Fitting a helical minibinder to a plant acid phosphatase

The site considered here, on an acid phosphatase from flowering plants (Mesangiospermae), places aromatic side chains beside acidic groups and polar loops. A binder has to cover the nonpolar surface without depriving the charged groups of water or other partners. The design is a 76-residue helical minibinder. All structures and outcomes described here come from computation, not from measurements of binding.

Target sequence: MGRTWVFDVDETSLFNLPYFAKHGFGAEIFNPTLFYEWVDSAKGPALPATLMLYRKVISLGFKVVFLTGRTEAHRKGTEANLKWAGYPTWERLILRGASDSKSTAIAYKSNERKKLEEKYGYRIHGNIGDEWSDIIGTNIGNRTFKLPDPMYYVG

Starting binder sequence: MKEEVREFVREAIKNKNYSALMREMIKLLKAGDKELSEVFLEEAEKTEEESGDDGPHGDFLYIMIKFLRRLFEFLQ

Predicted structure:
């Protein structure tokens, strides 16, 4: 039986603040090449509170699933970043595929959480994210956390 | 004012004017206007989903909107 915690990546497990700060918080014209270099650099720092939670749930024997709106094209960079930032292991890293490009973030994440429980047989014990798509919808687990507020109950 | 904010967001995303999006959101956050900030973010999220852009502009818009929502929630 796979008891799991589901973690969002961007602005939950990893910060993108260094990119925005380096590029003037909107003062610079967007440069796709520089943006992809940032994503692929794997230098996004961990949020300390999330890293502490990750270590705690691993120590308690839970499996960790990362569920992100990043696309499959960025899998290698995302994996490298998670490891570099202090998240060395996970049960699954779920990225957005081409078939998911038309879905809302809520629908995409709800569908993937449903697959975890119904198709793959995991039991979602906790869910942590920084937006409503991570905490509203179906299959959100027994506990849901929204940073910086560490606890919400969803029924 | 709410529809004016929604129209601004849709137009800025259509024109790939990310600096205007960032500046206006920061302006709303500094004003403490929670209601208009939420309207801004909801429209940005909806417009991003509707765009269907899988290229670098779509990837960036996704991350930028999550950054802005996180900033809004941090200030609550």
């Amino acid at each position: 039986m796979g008891r799991t915690w589901v973690f969002d990546v961007d602005e939950t497990s990893l910060f993108n603040l260094p990119y925005f700060a380096k590029h003037g918080f909107g003062a610079e014209i967007f440069n796709p090449t520089l943006f992809y270099e940032w994503v692929d650099s794997a230098k996004g720092p961990a949020l300390p509170a999330t890293l502490m939670l990750y270590r705690k749930v691993i120590s308690l024997g839970f499996k960790v699933v990362f569920l992100t709106g990043r696309t499959e094209a960025h899998r290698k960079g995302t994996e490298a970043n998670l490891k570099w930032a202090g998240y060395p292991t996970w049960e699954r890293l779920i990225l957005r595929g081409a078939s998911d490009s038309k879905s809302t973030a809520i629908a995409y994440k709800s569908n993937e959480r449903k697959k975890l429980e119904e198709k793959y047989g995991y039991r979602i014990h906790g869910n942590i994210g920084d937006e409503w798509s991570d905490i509203i919808g179906t299959n959100i687990g027994n506990r849901t956390f929204k940073l910086p507020d560490p606890m919400y109950y969803v029924g | 004012m709410k529809e004016e904010v929604r129209e601004f967001v849709r137009e800025a995303i259509k024109n790939k004017n990310y600096s205007a999006l960032m500046r206006e959101m920061i302006k709303l956050l500094k004003a403490g206007d929670k209601e208009l900030s939420e309207v801004f973010l909801e429209e940005a999220e909806k417009t991003e989903e509707e765009s269907g852009d899988d290229g670098p502009h779509g990837d960036f818009l996704y991350i930028m909107i999550k950054f802005l929502r996180r900033l809004f929630e941090f200030l609550q």

In the starting model, the binder's fourth helix supplies most of the interface. Its F60, I63, M64 and F67 gather around target F20, while its K66 forms salt bridges with an acidic cluster that includes target D8. Binder helix 2 rests against target F25 and F30. Each variant below carries substitutions in the binder and is compared with the working design, the best one found up to that point.

D54G removes the side chain from a binder loop residue that rests on target S101. The prediction is essentially unchanged, and the starting sequence remains the working design. Glycine only grazes S101, and binder E49 loses its contact with target T104. Either these contacts matter little or extra loop flexibility offsets their loss.

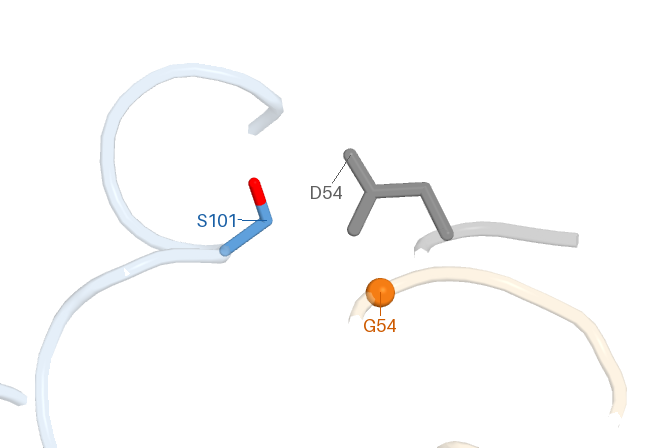
D54G beside target S101, with the old side chain in gray, the new residue in orange and target residues in blue. Dashes in these pictures mark polar contacts in a single prediction; the description keeps to bonds found in a majority of the models.

E48Y replaces a helix 3 glutamate that has no consistent contact with the target. The variant is a far better predicted binder and becomes the working design. The tyrosine lies against target T104 and I106 and hydrogen bonds to the backbone of A105. The binder also shifts, bringing its S19 into a hydrogen bond with the target G26 backbone and its E45 against target W132. The ring probably gives helix 3 an anchor suited to this partly polar, partly nonpolar patch.

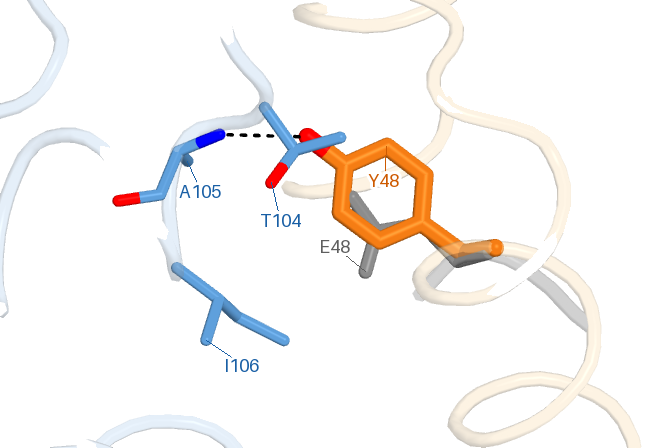
E48Y with target T104, A105 and I106, the old binder overlaid on the new pose.

F67K puts lysine in place of a helix 4 ring that touches target E11, F15, L17, F20 and F25. The calculation strongly disfavors it. No reliable bound arrangement emerges, so the new contacts are unknown. Burying a charge among mostly hydrophobic neighbors is a likely cost, even with a glutamate nearby.

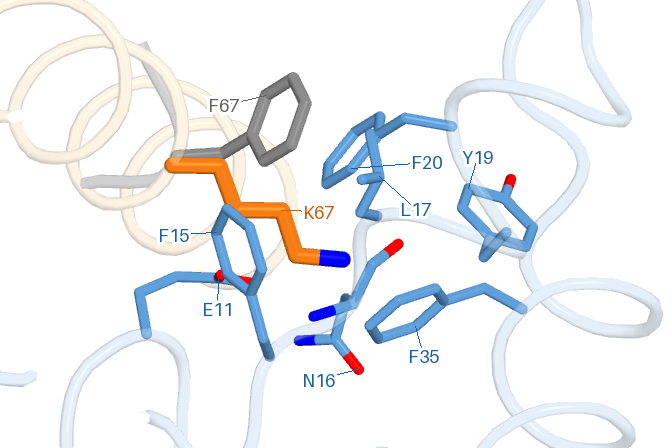
F67K overlaid on the earlier pose, with target E11, F15, L17 and F20.

E45D shortens the helix 3 side chain that leans on target W132. The predicted effect is negative. Aspartate scarcely reaches the tryptophan, the binder moves, and its Y48 loses both the contact with target T104 and the hydrogen bond to A105. Since the charge is unchanged, reach seems to be what matters.

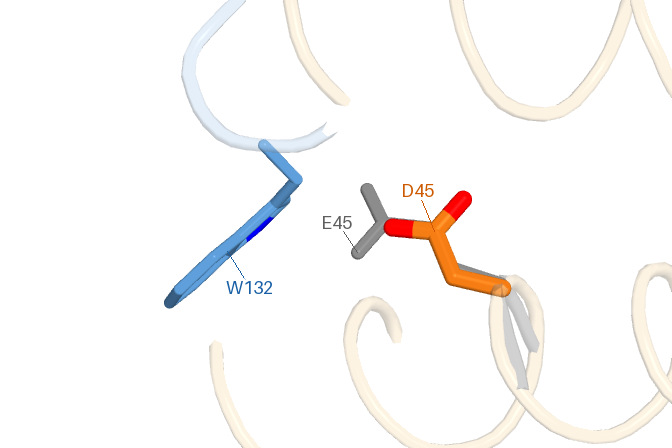
E45D with target W132, the old binder overlaid on the new pose.

In helix 4, I63H changes an isoleucine lying against target D10, F20 and F35. This is a much poorer predicted binder, and it cannot be placed on the target with confidence. A flat, polar imidazole is probably a poor replacement for a branched hydrocarbon next to these phenylalanines.

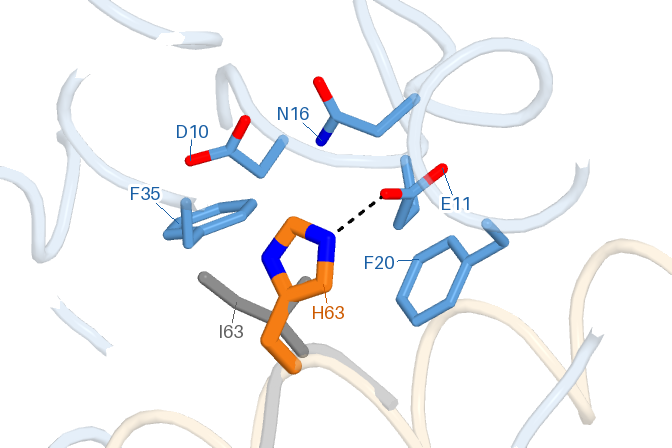
I63H with target D10, E11, N16, F20 and F35.

F67H+F74W alters two helix 4 rings: F67, in the hydrophobic patch around target F20, and F74, which touches target F15. The pair is disfavored by the calculation. Histidine hydrogen bonds to target E11 and Y153 but gives up L17 and F25, while tryptophan spreads over target F15, L47, L147, P148 and P150. Lost hydrophobic packing at binder position 67 may outweigh the added contacts, although either substitution could be responsible.

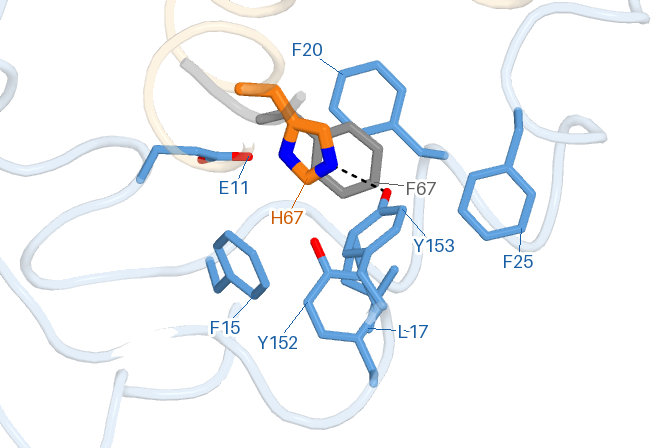
F67H with target E11, F15, L17, F20, F25 and Y153.

S19D changes the helix 2 serine that hydrogen bonds to the backbone of target G26. The predicted effect is strongly negative, and the model yields no dependable placement. Serine can donate a hydrogen bond, whereas a charged aspartate cannot, so the new side chain may be mismatched with the backbone carbonyls of this target loop.

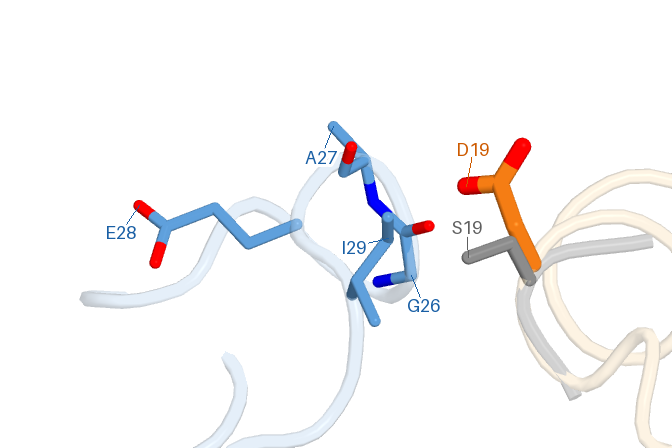
S19D overlaid on the earlier pose, with target G26, A27, E28 and I29.

E49Q+F67D neutralizes a helix 3 glutamate that hydrogen bonds to target T104 and touches I106, and puts an acid in place of the ring beside target L17 and F20. The result is a far poorer predicted binder, with no trustworthy pose. The share due to E49Q is unknown, but the outcome fits the suggestion from F67K that binder position 67 tolerates charge badly.

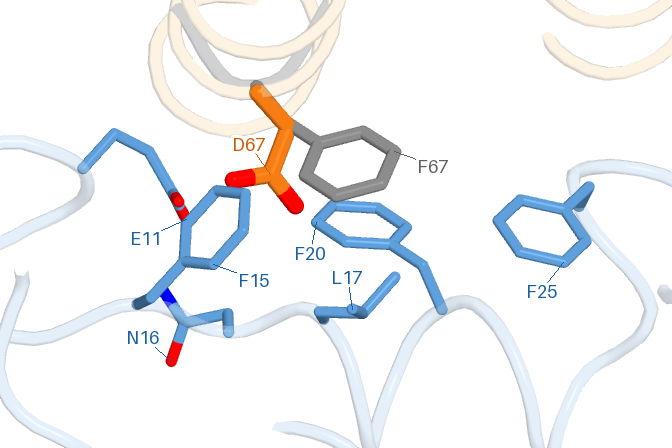
F67D overlaid on the earlier pose, with target E11, F15, L17, F20 and F25.

R23K+R70M replaces two binder arginines. R23 in helix 2 only brushes target F25 and G26, while R70 in helix 4 lies on target F15 and hydrogen bonds to the E11 backbone. The calculation heavily disfavors the pair and leaves its placement uncertain. Methionine cannot make arginine's hydrogen bond, which is a plausible cause, though neither substitution is tested alone.

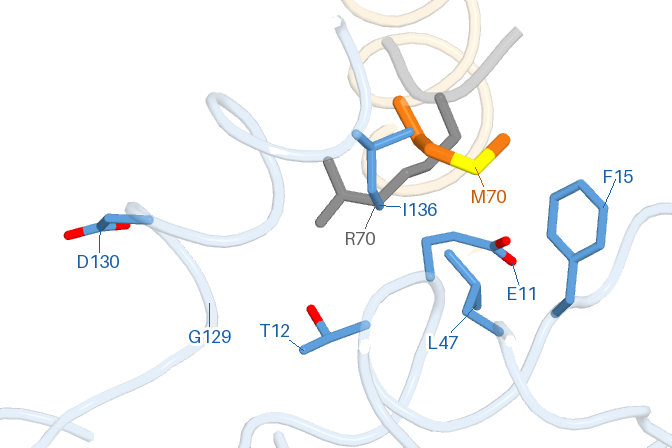
R70M with nearby target residues, including E11, T12 and F15.

R69H exchanges a helix 4 arginine that forms a salt bridge with target E131. The variant is a poorer predicted binder. Histidine settles against target W132 without that bridge, and the one between binder D59 and target R96 also disappears. A shorter, mostly neutral side chain presumably serves this acidic region less well.

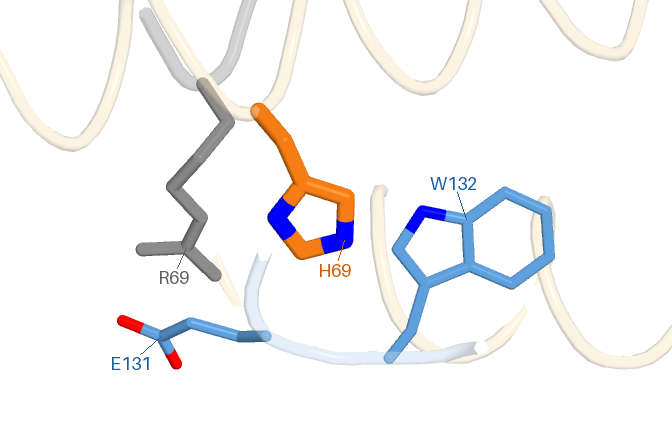
R69H with target E131 and W132.

D54G is now made in the working design containing Y48, where the aspartate touches target S101, K102 and S103 and hydrogen bonds to the S103 backbone. The predicted effect is positive, and the substitution is carried forward. Glycine makes only light contact with that loop, but binder I63 now reaches target E11, and binder K66 gains hydrogen bonds to target T12 and the G129 backbone. A more flexible loop may let helix 4 seat itself better. The same substitution was neutral before E48Y, so a result in one background need not hold in another.

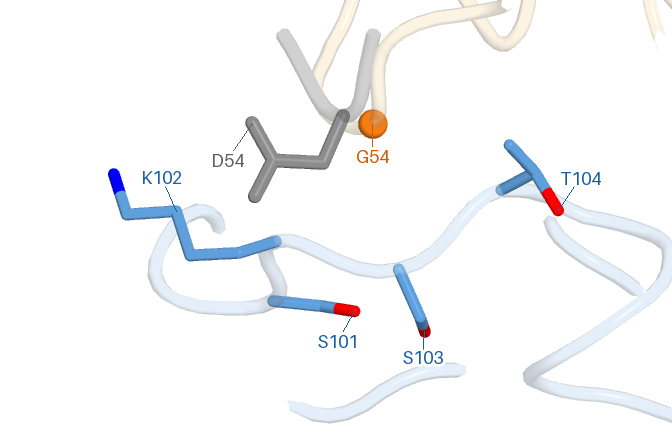
D54G with target S101, K102, S103 and T104.

D59S+F74W changes the helix 4 aspartate paired with target R96, along with a phenylalanine that now has no stable target contact. The calculation disfavors this variant. Serine only skims target Y36 and G69, tryptophan finds target P150, M151 and V154, and the binder shifts so that its Y48 and Y62 leave target I106. The missing salt bridge may explain the result, but F74W has now appeared in two disfavored pairs and could contribute.

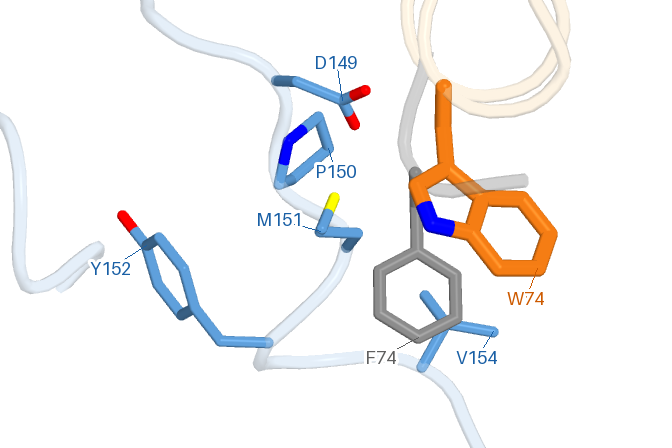
F74W with target D149, P150, M151, Y152 and V154.

F60I+Y62F modifies two aromatic residues of helix 4. F60 contacts target Y19, F20 and F30, and Y62 contacts target A105, I106 and W132. The predicted effect is large and negative. In a shifted pose, isoleucine touches target F30 and P32 but loses Y19 and F20, while the new phenylalanine trades target I106 for S133. Reduced aromatic packing at binder position 60 is a reasonable suspect, though the missing hydroxyl at 62 may also count.

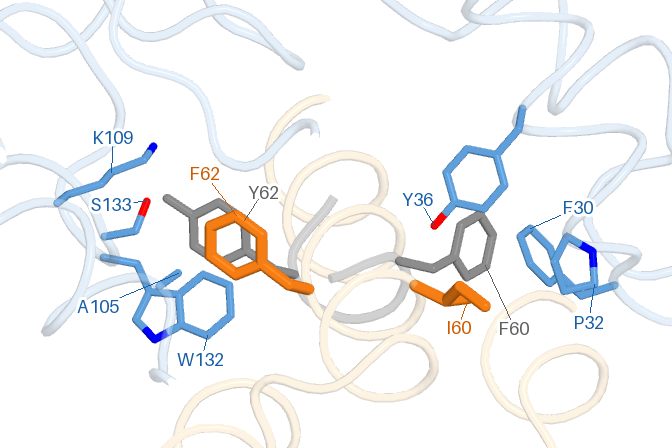
F60I+Y62F with target residues including F30, P32, A105, W132 and S133.

P56Y replaces a proline near the start of helix 4 that makes only glancing contact with target F30 and Y36. This gives a poorer predicted binder. Tyrosine reaches target P32, but binder H57 loses target F30, and binder K66 loses its hydrogen bond to target T12. The bulky ring may gain its own contact by unsettling others along the helix.

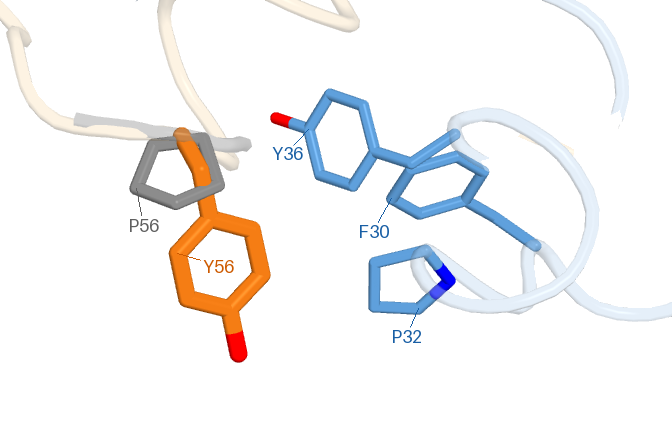
P56Y with target F30, P32 and Y36.

Y48W+F67Y enlarges two binder side chains: Y48, which touches target T104, I106 and W132 and bonds to the A105 backbone, and F67, in the patch around target F20. The combination is strongly disfavored, and no convincing bound structure results. Tryptophan lacks the hydroxyl of Y48, while tyrosine brings a hydroxyl into the largely nonpolar surroundings of position 67. Either could be costly, even though both positions stay aromatic.

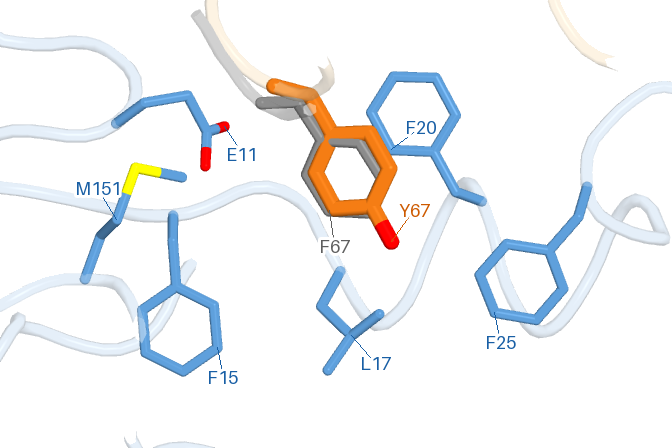
F67Y with target E11, F15, L17, F20, F25 and M151.

P56D+H57Y changes the proline that grazes target F30 and Y36, together with the adjacent histidine, which rests on target F30. The variant is a much better predicted binder and becomes the working design. Aspartate contacts target P32 and hydrogen bonds to Y36, while tyrosine covers both F30 and P32. The pose shifts, and binder E49 and R70 gain hydrogen bonds to target W132, the latter to its backbone. Aspartate often suits the first turn of a helix, and a small polar residue beside a larger ring may fit here better than tyrosine at 56 did. The credit belongs to the pair, since neither is tested alone.

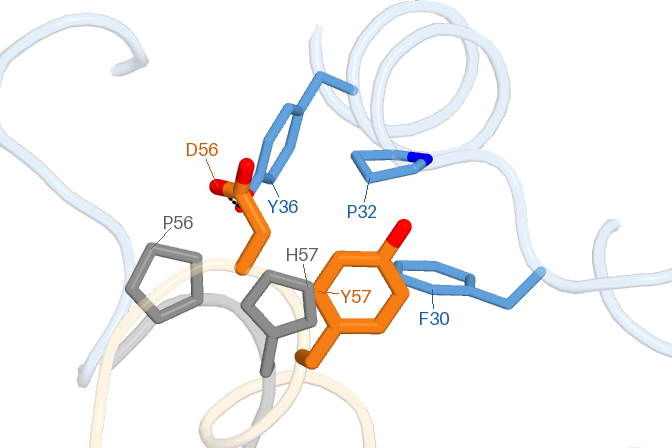
P56D+H57Y with target F30, P32 and Y36.

E73R reverses the charge of a helix 4 residue that touches target T138. The predicted effect is negative. Arginine forms a salt bridge with target D149 but also sits near the positive target K146, and binder S19 and K66 lose hydrogen bonds. Repulsion and those distant losses probably outweigh the new pairing.

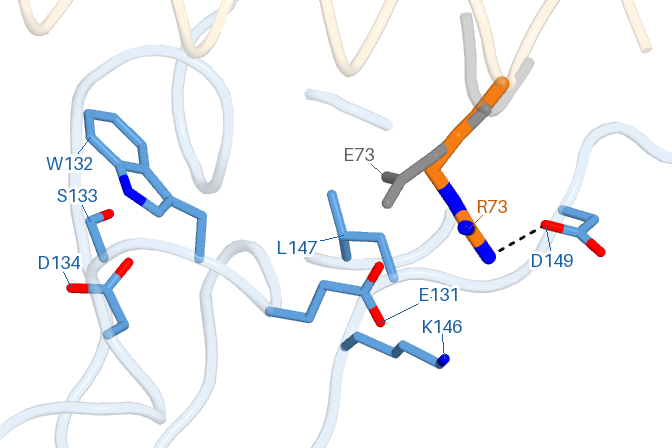
E73R with surrounding target residues, including K146, L147 and D149.

The best design overall carries E48Y+D54G+P56D+H57Y. It is a far better predicted binder than the starting design, and its interface is modelled with confidence.

Final binder sequence: MKEEVREFVREAIKNKNYSALMREMIKLLKAGDKELSEVFLEEAEKTYEESGDGGDYGDFLYIMIKFLRRLFEFLQ

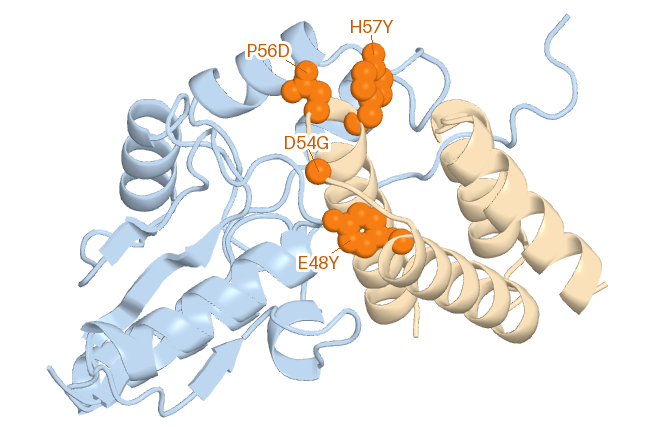
The final complex, with the target in pale blue, the binder in pale orange and side chains that differ from the start as orange spheres.

The predictions favor a binder whose helix 4 presents a hydrophobic face, made of F60, I63 and F67, to target F20 and its neighbors. Around that face they favor polar side chains with specific partners. In the final model, binder D59 pairs with target R96, binder K66 with target D8, and binder S19 and R70 with the target backbone. Of these four, only S19 is varied alone, and K66 is never varied.

At the edges, the predictions favor tyrosine at binder position 48 against target T104 to I106, glycine at 54 once that tyrosine is present, and aspartate at 56 together with tyrosine at 57 against target F30, P32 and Y36. They disfavor charged or polar replacements in the hydrophobic face, an acid at binder position 19, shorter side chains at 45 and 69, tyrosine alone at 56 and arginine at 73. Several disfavored variants gain contacts, so a new contact has to be weighed against what the rest of the modelled interface gives up.